# Antibody Fv variants against citrate lyase acyl carrier protein

The target is the acyl carrier protein of bacterial citrate lyase. The site is a largely helical surface, bordered by strands and loops, that mixes charged and hydrophobic side chains.

Target sequence: MELKKAAMAGTVESSDAQITVEPGTNGIELNIESSVIQQYGRQIKAVVLETLKKLDVKNAKVSVVDKGALDCTLKARVEGAVFRSINDDPDTPNPWEVL

Starting antibody Fv: VH: EVQLVESGGGLVQPGGSLRLSCAASGFTSDDANENWVRQAPGKGLEWVGQIKGPLGGYTTHYAESVKGRFTISRDDSKNSLYLQMNSLKTEDTAVYYCAREEEYPGKHYLYWGQGTTVTVSS VL: DIVMTQTPLSLSVTPGQPASISCKSSQSEFADLLHDFHNWVLQKPGQSPQRLIYEISNRDSGVPDRFSGSGSGTDFTLKISRVEAEDVGVYYCMQDFLSFTFGQGTKLEIK

In silico complex, binder last:
């Protein structure tokens, strides 16, 4: 799956995660910030990578801002960001562009 | 100190069923992933499956060799992990270990039980 | 399917001499991101498995400093600087990315 534009899903509220994806050329570049990074950083990374693998995303710049999201929430936000990134509608802005 | 004790192993016929238990004690983390790992006589270690803790939504994951036949569950009120084994085959003969993954700030722990033996034989 | 391949599968070492065990992962996708999930496990004769090394190079509690782990990408190494009699057993490399994937094991014996 080839990403086409920067896209975002989720929020920085408690129990949520904000996932940002951008097109990439040299595999996955992953940056994780989390309020529980010391305790759950490995598990957050594993869920994000599994989701990218299942979606067949081979090249992306991925940024995660996690506030204690459940695995299912993390998965849903990665999926949401990826699907928004492949959306061909040129009139759909990135959330950052409107804030 | 975390301690894990498996029980419920025994001799069973092919096609039969058996339920293993793993009792956990001494832990301070509420959120842990729990695994079953087996070892056939004279062979290496083989992962059987996992059930995630509360943060992971208690989801279960299985090796292909057992999918559809084995079911992992847990009861956190009893600090217990279970393996329901159905449609047993002779190749399921092994020592079964439970393994508990605990995360603490700056540390990652992996604990093992003593194992319980399952023999599937006609 | 991910395969962890160990070499050698058997090792006979004179006490006081070094030993080295190699492990290769078949999973090249995300290899640079998956190295944090690489471990070494020892099973001594008649005992349960016990982890020695996690996240490539971190020794578990009580593991002597003669054990060291290293690696990157898909290639990992366990070294024992001076083998002692209590080091006998079977050594497994293991990836704990979502599941446990074990290598075949390396049997270490004293000669």
């Amino acid at each position: 799956m080839e990403l086409k534009k920067a896209a975002m899903a989720g929020t920085v509220e408690s129990s949520d995660a904000q996932i940002t994806v951008e097109p990439g050329t040299n595999g996955i570049e992953l940056n994780i910030e989390s309020s529980v990074i010391q305790q759950y950083g490995r598990q957050i990374k594993a869920v994000v990578l599994e989701t990218l693998k299942k979606l067949d995303v081979k090249n992306a710049k991925v940024s995660v801002v996690d506030k204690g999201a459940l695995d299912c929430t993390l998965k849903a936000r990665v999926e949401g960001a990826v699907f928004r990134s492949i959306n061909d509608d040129p009139d759909t802005p990135n959330p950052w562009e409107v804030l | 100190e975390v301690q894990l004790v498996e029980s419920g192993g025994g001799l069973v016929q092919p096609g039969g069923s058996l339920r293993l238990s793993c009792a956990a004690s001494g832990f301070t983390s509420d959120d842990a992933n729990e695994n079953w790992v087996r070892q056939a006589p004279g062979k290496g270690l083989e992962w059987v499956g996992q059930i995630k803790g509360p943060l992971g939504g208690y989801t279960t994951h299985y090796a292909e060799s057992v999918k559809g036949r084995f079911t992992i569950s847990r009861d956190d009120s009893k600090n217990s992990l279970y393996l329901q084994m159905n449609s047993l085959k002779t190749e399921d003969t092994a020592v079964y270990y439970c393994a508990r993954e605990e995360e603490y700030p700056g540390k990652h722990y992996l604990y093992w039980g003593q194992g319980t033996t399952v023999t599937v034989s006609s | 399917d991910i395969v962890m391949t160990q070499t050698p599968l058997s090792l006979s070492v004179t006490p006081g001499q070094p030993a080295s065990i190699s492990c290769k992962s078949s999973q090249s996708e995300f290899a640079d991101l998956l190295h944090d999930f690489h471990n070494w496990v020892l099973q001594k004769p008649g005992q349960s498995p016990q982890r020695l090394i996690y996240e490539i190079s971190n020794r578990d509690s009580g593991v002597p400093d003669r054990f060291s782990g290293s690696g990157s990408g898909t290639d990992f190494t366990l070294k024992i600087s001076r083998v002692e009699a209590e080091d006998v057993g079977v050594y497994y490399c293991m990836q704990d990315f979502l599941s446990f994937t074990f290598g075949q094991g390396t049997k270490l014996e004293i000669k």

Residues are numbered sequentially along each chain, not by an antibody numbering scheme. In the starting design, the heavy chain covers target Q38 to R42 and reaches target L70 and D71. The light chain follows the target helix from R42 to K53 and extends to target I28 and L30 on a strand. All structures and mutational effects come from modelling and scoring the interface, with nothing measured in the laboratory. Each design is built from the running best and compared with it, beginning with the starting Fv.

(1) Heavy-chain G106A with light-chain F37L is computed to be strongly unfavorable. Light-chain F37 rests against target R42, K45 and A46, whereas leucine only grazes R42. Heavy-chain A106 forms a backbone hydrogen bond with target Q38, which the glycine hardly contacts. The lost aromatic packing is a likely cause, although the two mutations are not tested separately.

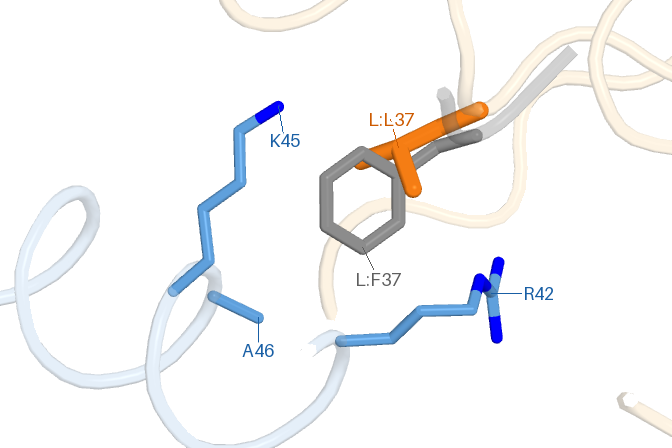
Light-chain F37L, with the old side chain in gray, the new one in orange, and target R42, K45 and A46 in blue. Throughout, dashed lines are the polar contacts of just the one model drawn; a bond that most other predictions lack is treated as absent in the text.

(2) With light-chain D36N/F97L, predicted binding is essentially unchanged. At position 36, a salt bridge to target K45 gives way to a hydrogen bond and packing with that lysine, plus a backbone hydrogen bond to target R42. Leucine at 97 keeps the contacts with target A46 and L49 but not E50. These exchanges, and a few elsewhere, appear to balance, and the starting design remains the running best.

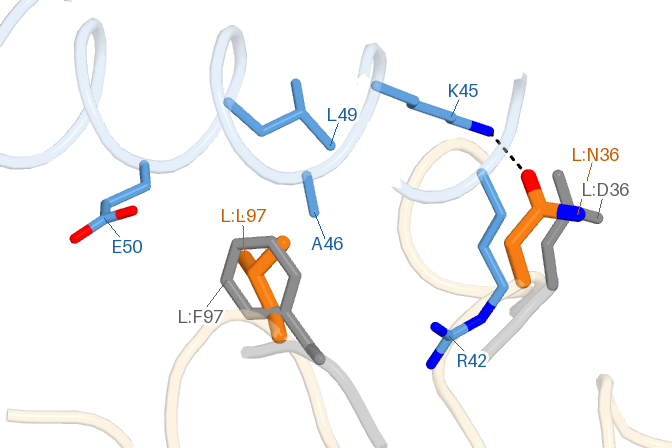
Light-chain D36N/F97L beside target R42, K45, A46, L49 and E50.

(3) Heavy-chain L55R/H108Y is predicted to strengthen binding. Arginine at 55 retains the leucine's packing against target Y40 and L70 and its backbone hydrogen bond with target D71. It adds a salt bridge to D71 and a hydrogen bond to the backbone of target A69. Tyrosine at 108 still lies against target R42 but lacks the histidine's hydrogen bond. Arginine, with its nonpolar stem and charged tip, plausibly suits this mixed patch, though its contribution is not isolated. Both mutations are carried forward.

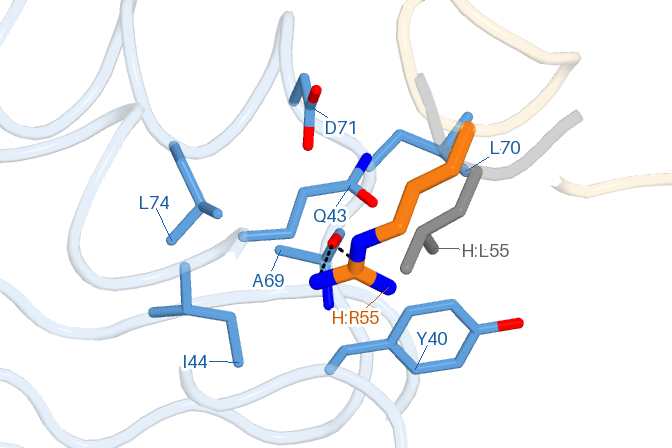
Heavy-chain L55R among target Y40, I44, A69, L70 and D71.

(4) Light-chain F37D is far inferior by the score. Aspartate forms salt bridges with target R42 and K45 but gives up the ring's packing against both residues and target A46. Heavy-chain E103 also loses contacts with target Y40, R42 and Q43. This single mutation suggests that covering the nonpolar stems of the two basic residues matters more here than pairing with their charges.

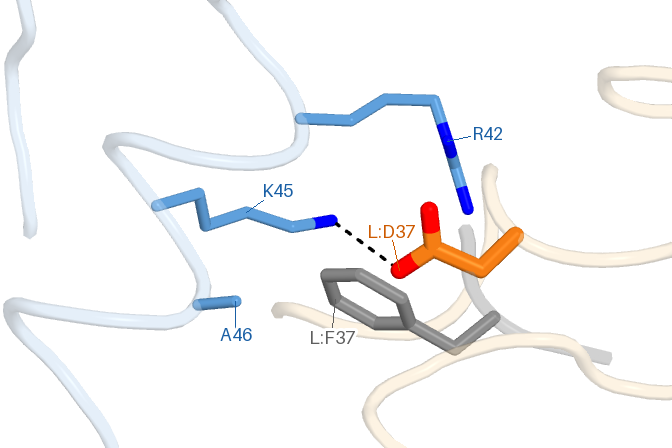
Light-chain F37D with target R42, K45 and A46.

(5) Light-chain D36Q leaves predicted binding about the same. The salt bridge to target K45 becomes a hydrogen bond from the neutral amide. As with asparagine in design 2, a polar partner for this lysine seems sufficient without a negative charge.

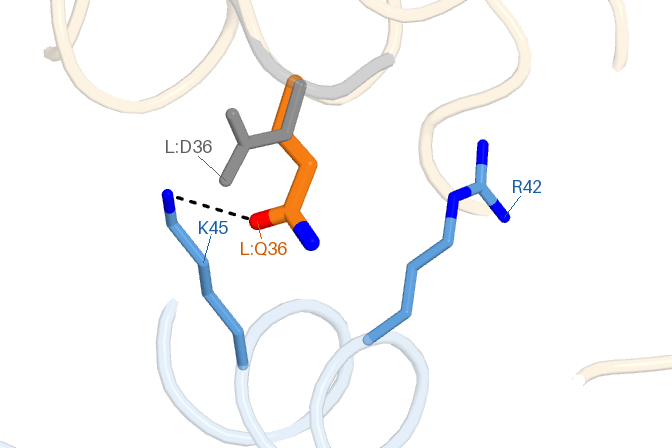
Light-chain D36Q near target R42 and K45.

(6) Heavy-chain D31N with light-chain D36N is computed to be neutral. Heavy-chain residue 31 stays against target Y40, while its hydrogen bond moves from Y40 to target Q43. Light-chain N36 again replaces the salt bridge with hydrogen bonds to target K45 and R42. Amides of similar size appear able to stand in for both acids, and neither mutation is kept.

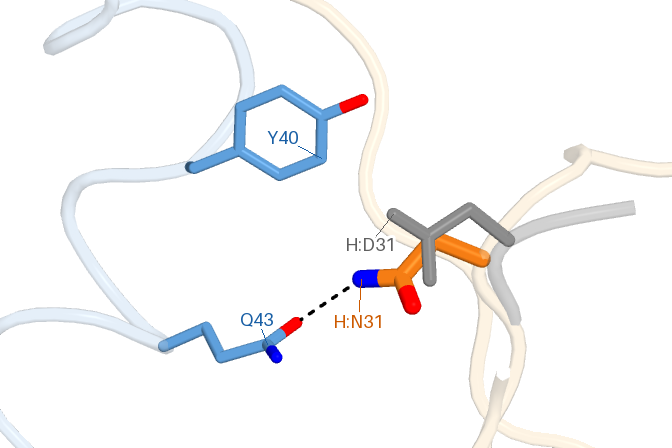
Heavy-chain D31N next to target Y40 and Q43.

(7) Predicted binding is improved by heavy-chain P105Y. Proline sits against target Q38 and Q39, whereas the new residue makes a main-chain hydrogen bond with the backbone of Q38. Neighboring heavy-chain G106 gains a similar bond, and heavy-chain E103 now reaches target G41. Proline restricts the backbone and has no amide hydrogen to donate, so the benefit may come from its removal more than from the tyrosine ring. This design becomes the running best.

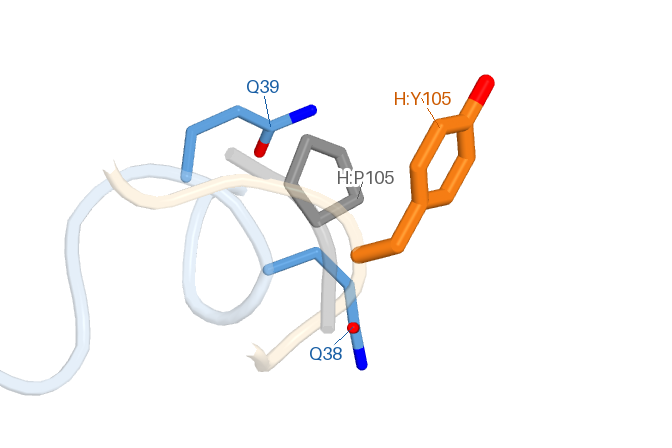
Heavy-chain P105Y alongside target Q38 and Q39.

(8) Light-chain F37D/D96E is predicted to weaken binding greatly. Glutamate at 96 preserves the salt bridge to target R42, while aspartate at 37 again trades aromatic packing for salt bridges with target R42 and K45. Light-chain D36 loses its own bonds to those two residues. The result resembles that of F37D alone, so position 37 probably accounts for much of the decline.

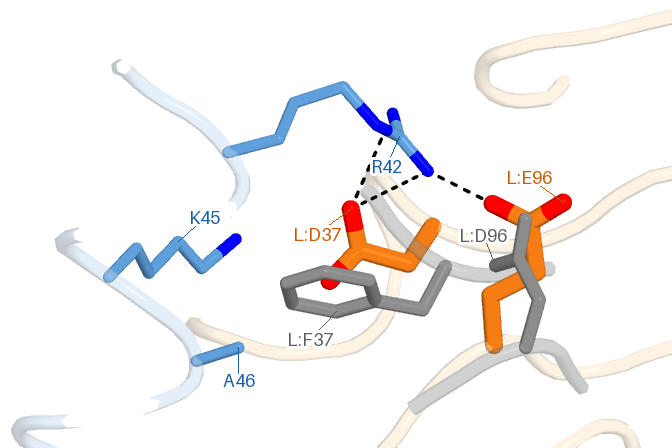
Light-chain F37D/D96E with target R42, K45 and A46.

(9) Heavy-chain E103L with light-chain F37Y is computed to be unfavorable. Leucine lies along target Q38 to R42 but cannot reproduce the glutamate's hydrogen bonds to the backbone of target G41 and R42. The bond between heavy-chain Y105 and target Q38 also disappears. Light-chain Y37 keeps the ring contacts and adds hydrogen bonds to the backbone of target R42 and A46. The contacts therefore suggest E103L as the costlier mutation, although it is not tested alone.

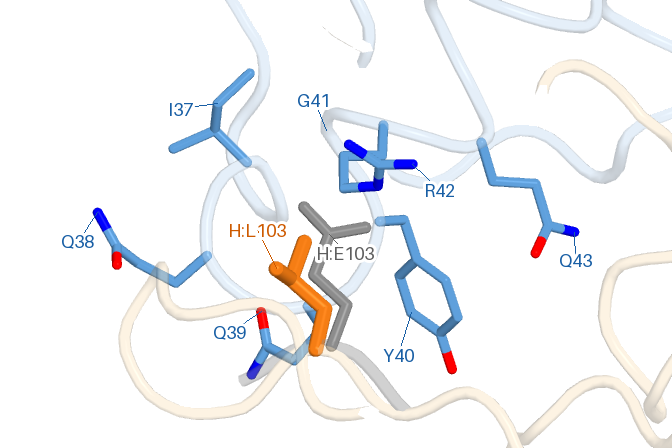
Heavy-chain E103L against the target segment from I37 to Q43.

(10) Heavy-chain N33Y/Y105G is level with the running best by the score. Tyrosine at 33 exchanges a hydrogen bond to target Q43 for packing against it and a hydrogen bond to target D71. Glycine at 105 maintains the backbone bond with target Q38, consistent with a dispensable side chain there. The pair is not carried forward.

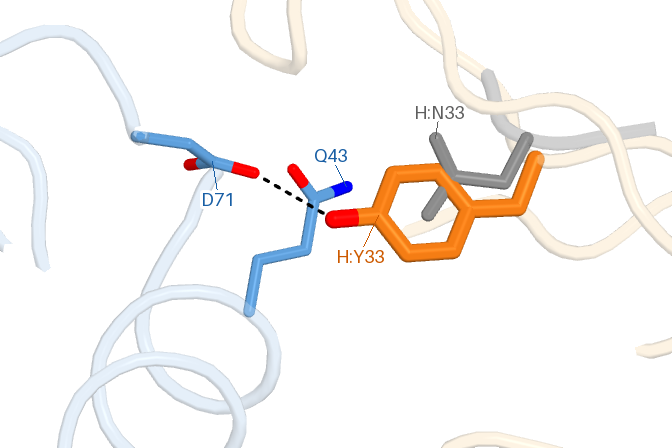
Heavy-chain N33Y near target Q43 and D71.

(11) Heavy-chain Y105G/Y108H is superior by the score. Glycine again keeps the backbone bond with target Q38, and the restored histidine at 108 both contacts target R42 and hydrogen-bonds to it. Heavy-chain E101 gains a salt bridge to the same arginine. A fuller set of polar partners around R42 is a reasonable explanation, but a contribution from glycine cannot be excluded. Both mutations enter the running best.

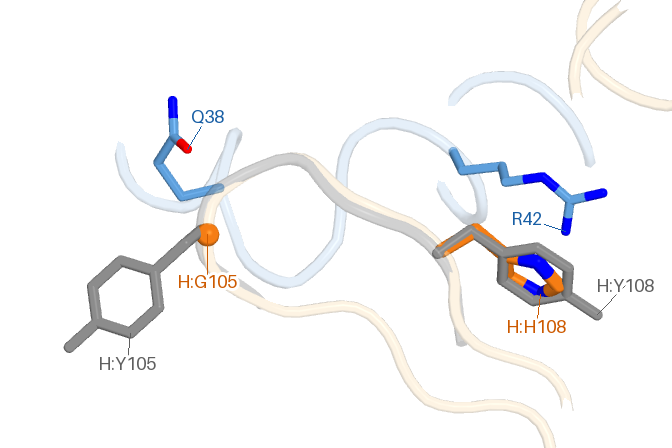
Heavy-chain Y105G/Y108H with target Q38 and R42.

(12) Heavy-chain A32S has no appreciable effect on predicted binding. Neither alanine nor serine makes a lasting contact with the target, so the added hydroxyl apparently has little to contribute.

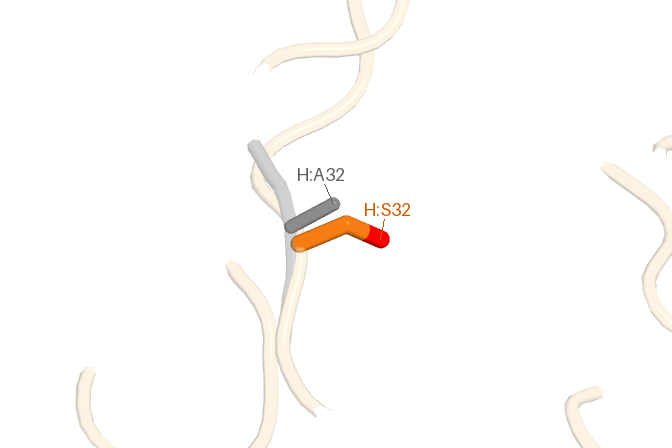
Heavy-chain A32S, with no target residue close enough to be drawn.

(13) Predicted binding is effectively unchanged by heavy-chain G105T. Threonine makes the same backbone hydrogen bond with target Q38 as glycine and tyrosine do. Since such different residues all form it, this position seems to act chiefly through its main chain. Glycine stays in the running best.

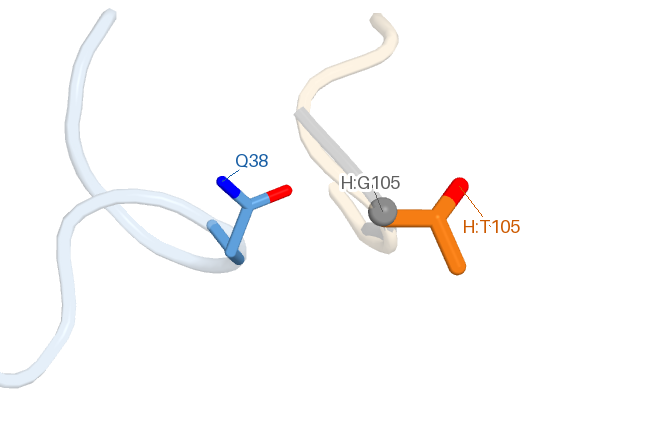
Heavy-chain G105T beside target Q38.

(14) With heavy-chain E101F and light-chain D96P, predicted binding is reduced. Each acid forms a salt bridge with target R42, and neither replacement stays in contact with the target. Heavy-chain H108 also loses its hydrogen bond to R42, and heavy-chain R55 loses contacts with target I44 and D66. Heavy-chain E103 picks up a salt bridge to R42, but this apparently cannot replace the disrupted network. The cost cannot be divided between the two mutations.

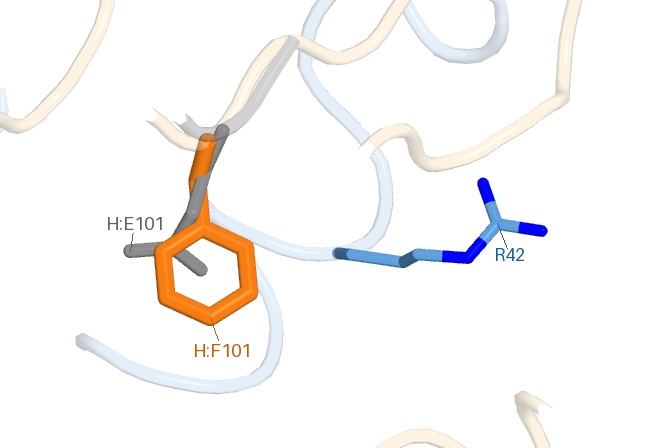
Heavy-chain E101F near target R42.

(15) Light-chain F30Y/F37Y is computed to be about neutral. Tyrosine at 30 remains against target I28, L49 and K53, exchanges target L52 for V57, and hydrogen-bonds to the V57 backbone. Tyrosine at 37 preserves the packing against target R42, K45 and A46 and adds hydrogen bonds to the target backbone. Retaining the rings appears sufficient, and the new bonds may only repay the cost of removing the hydroxyls from water. Neither mutation is kept.

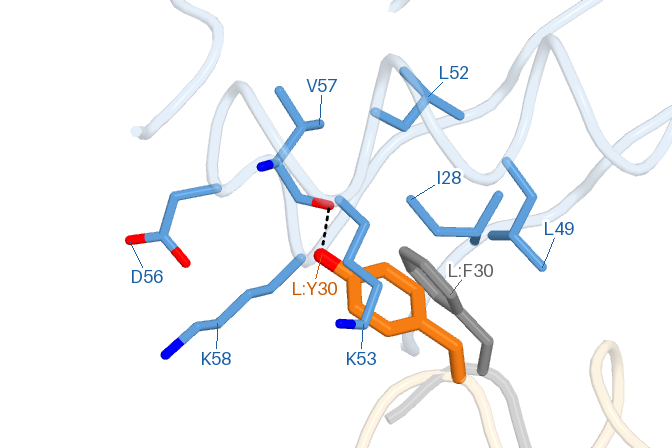
Light-chain F30Y among target I28, L49, L52, K53 and V57.

(16) Light-chain H35F/I56L is comparable to the running best by the score. Neither position holds a persistent target contact before or after mutation. A salt bridge forms between light-chain E55 and target R42 without a clear net benefit, and the running best stands.

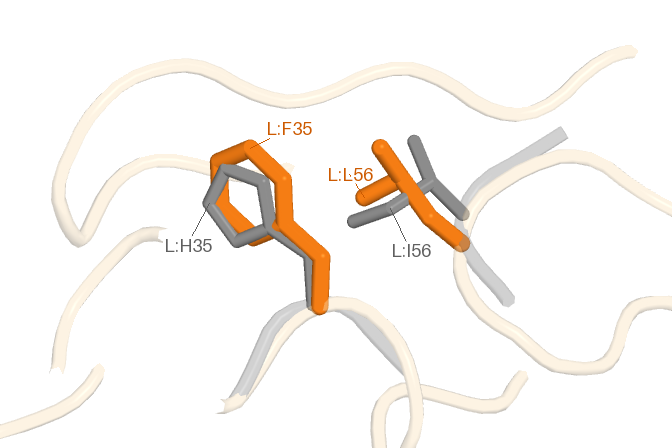
Light-chain H35F/I56L, with no target residue near enough to appear.

The best design overall is design 11. It differs from the start by heavy-chain L55R/P105G, since heavy-chain position 108 has returned to histidine. It is far superior to the starting Fv by the score, and its interface is predicted with confidence.

Final sequence: VH: EVQLVESGGGLVQPGGSLRLSCAASGFTSDDANENWVRQAPGKGLEWVGQIKGPRGGYTTHYAESVKGRFTISRDDSKNSLYLQMNSLKTEDTAVYYCAREEEYGGKHYLYWGQGTTVTVSS VL: DIVMTQTPLSLSVTPGQPASISCKSSQSEFADLLHDFHNWVLQKPGQSPQRLIYEISNRDSGVPDRFSGSGSGTDFTLKISRVEAEDVGVYYCMQDFLSFTFGQGTKLEIK

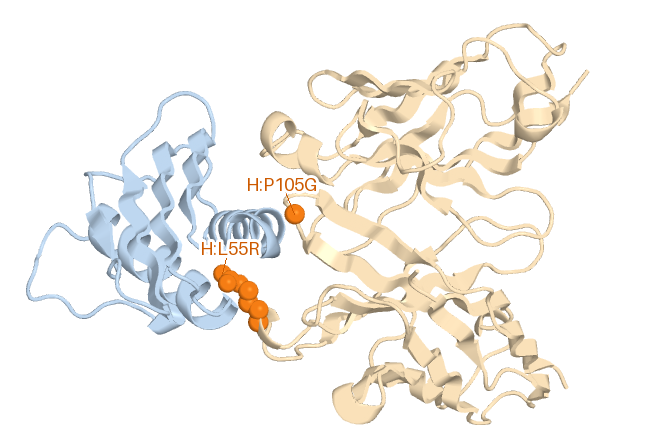
The whole final complex, with the target in pale blue, the Fv in pale orange, and the side chains that differ from the start as orange spheres.

The predictions favor a binder that gives target R42 both aromatic cover and polar partners. Light-chain position 37 calls for a ring across target R42, K45 and A46, with phenylalanine or apparently tyrosine serving. Heavy-chain E101 and light-chain D96 supply negative charge, and heavy-chain H108 adds a hydrogen bond. Farther along the site, light-chain F30, L33 and F97 cover the hydrophobic surface around target L49.

On the heavy chain, the models favor arginine at 55, where it lies against target Y40 and reaches target D66 and D71. They also favor glutamate at 103, bonded to the target backbone, and a residue at 105 whose main chain can bond with target Q38. Light-chain position 36 accepts either an acid or an amide opposite target K45.

The predictions argue against aspartate, and probably leucine, at light-chain 37, against proline at heavy-chain 105, and against removing both acids that pair with target R42. Leucine at heavy-chain 103 is also likely to be unfavorable. On this target, added salt bridges or hydrogen bonds do not by themselves improve predicted binding, especially when they displace aromatic packing.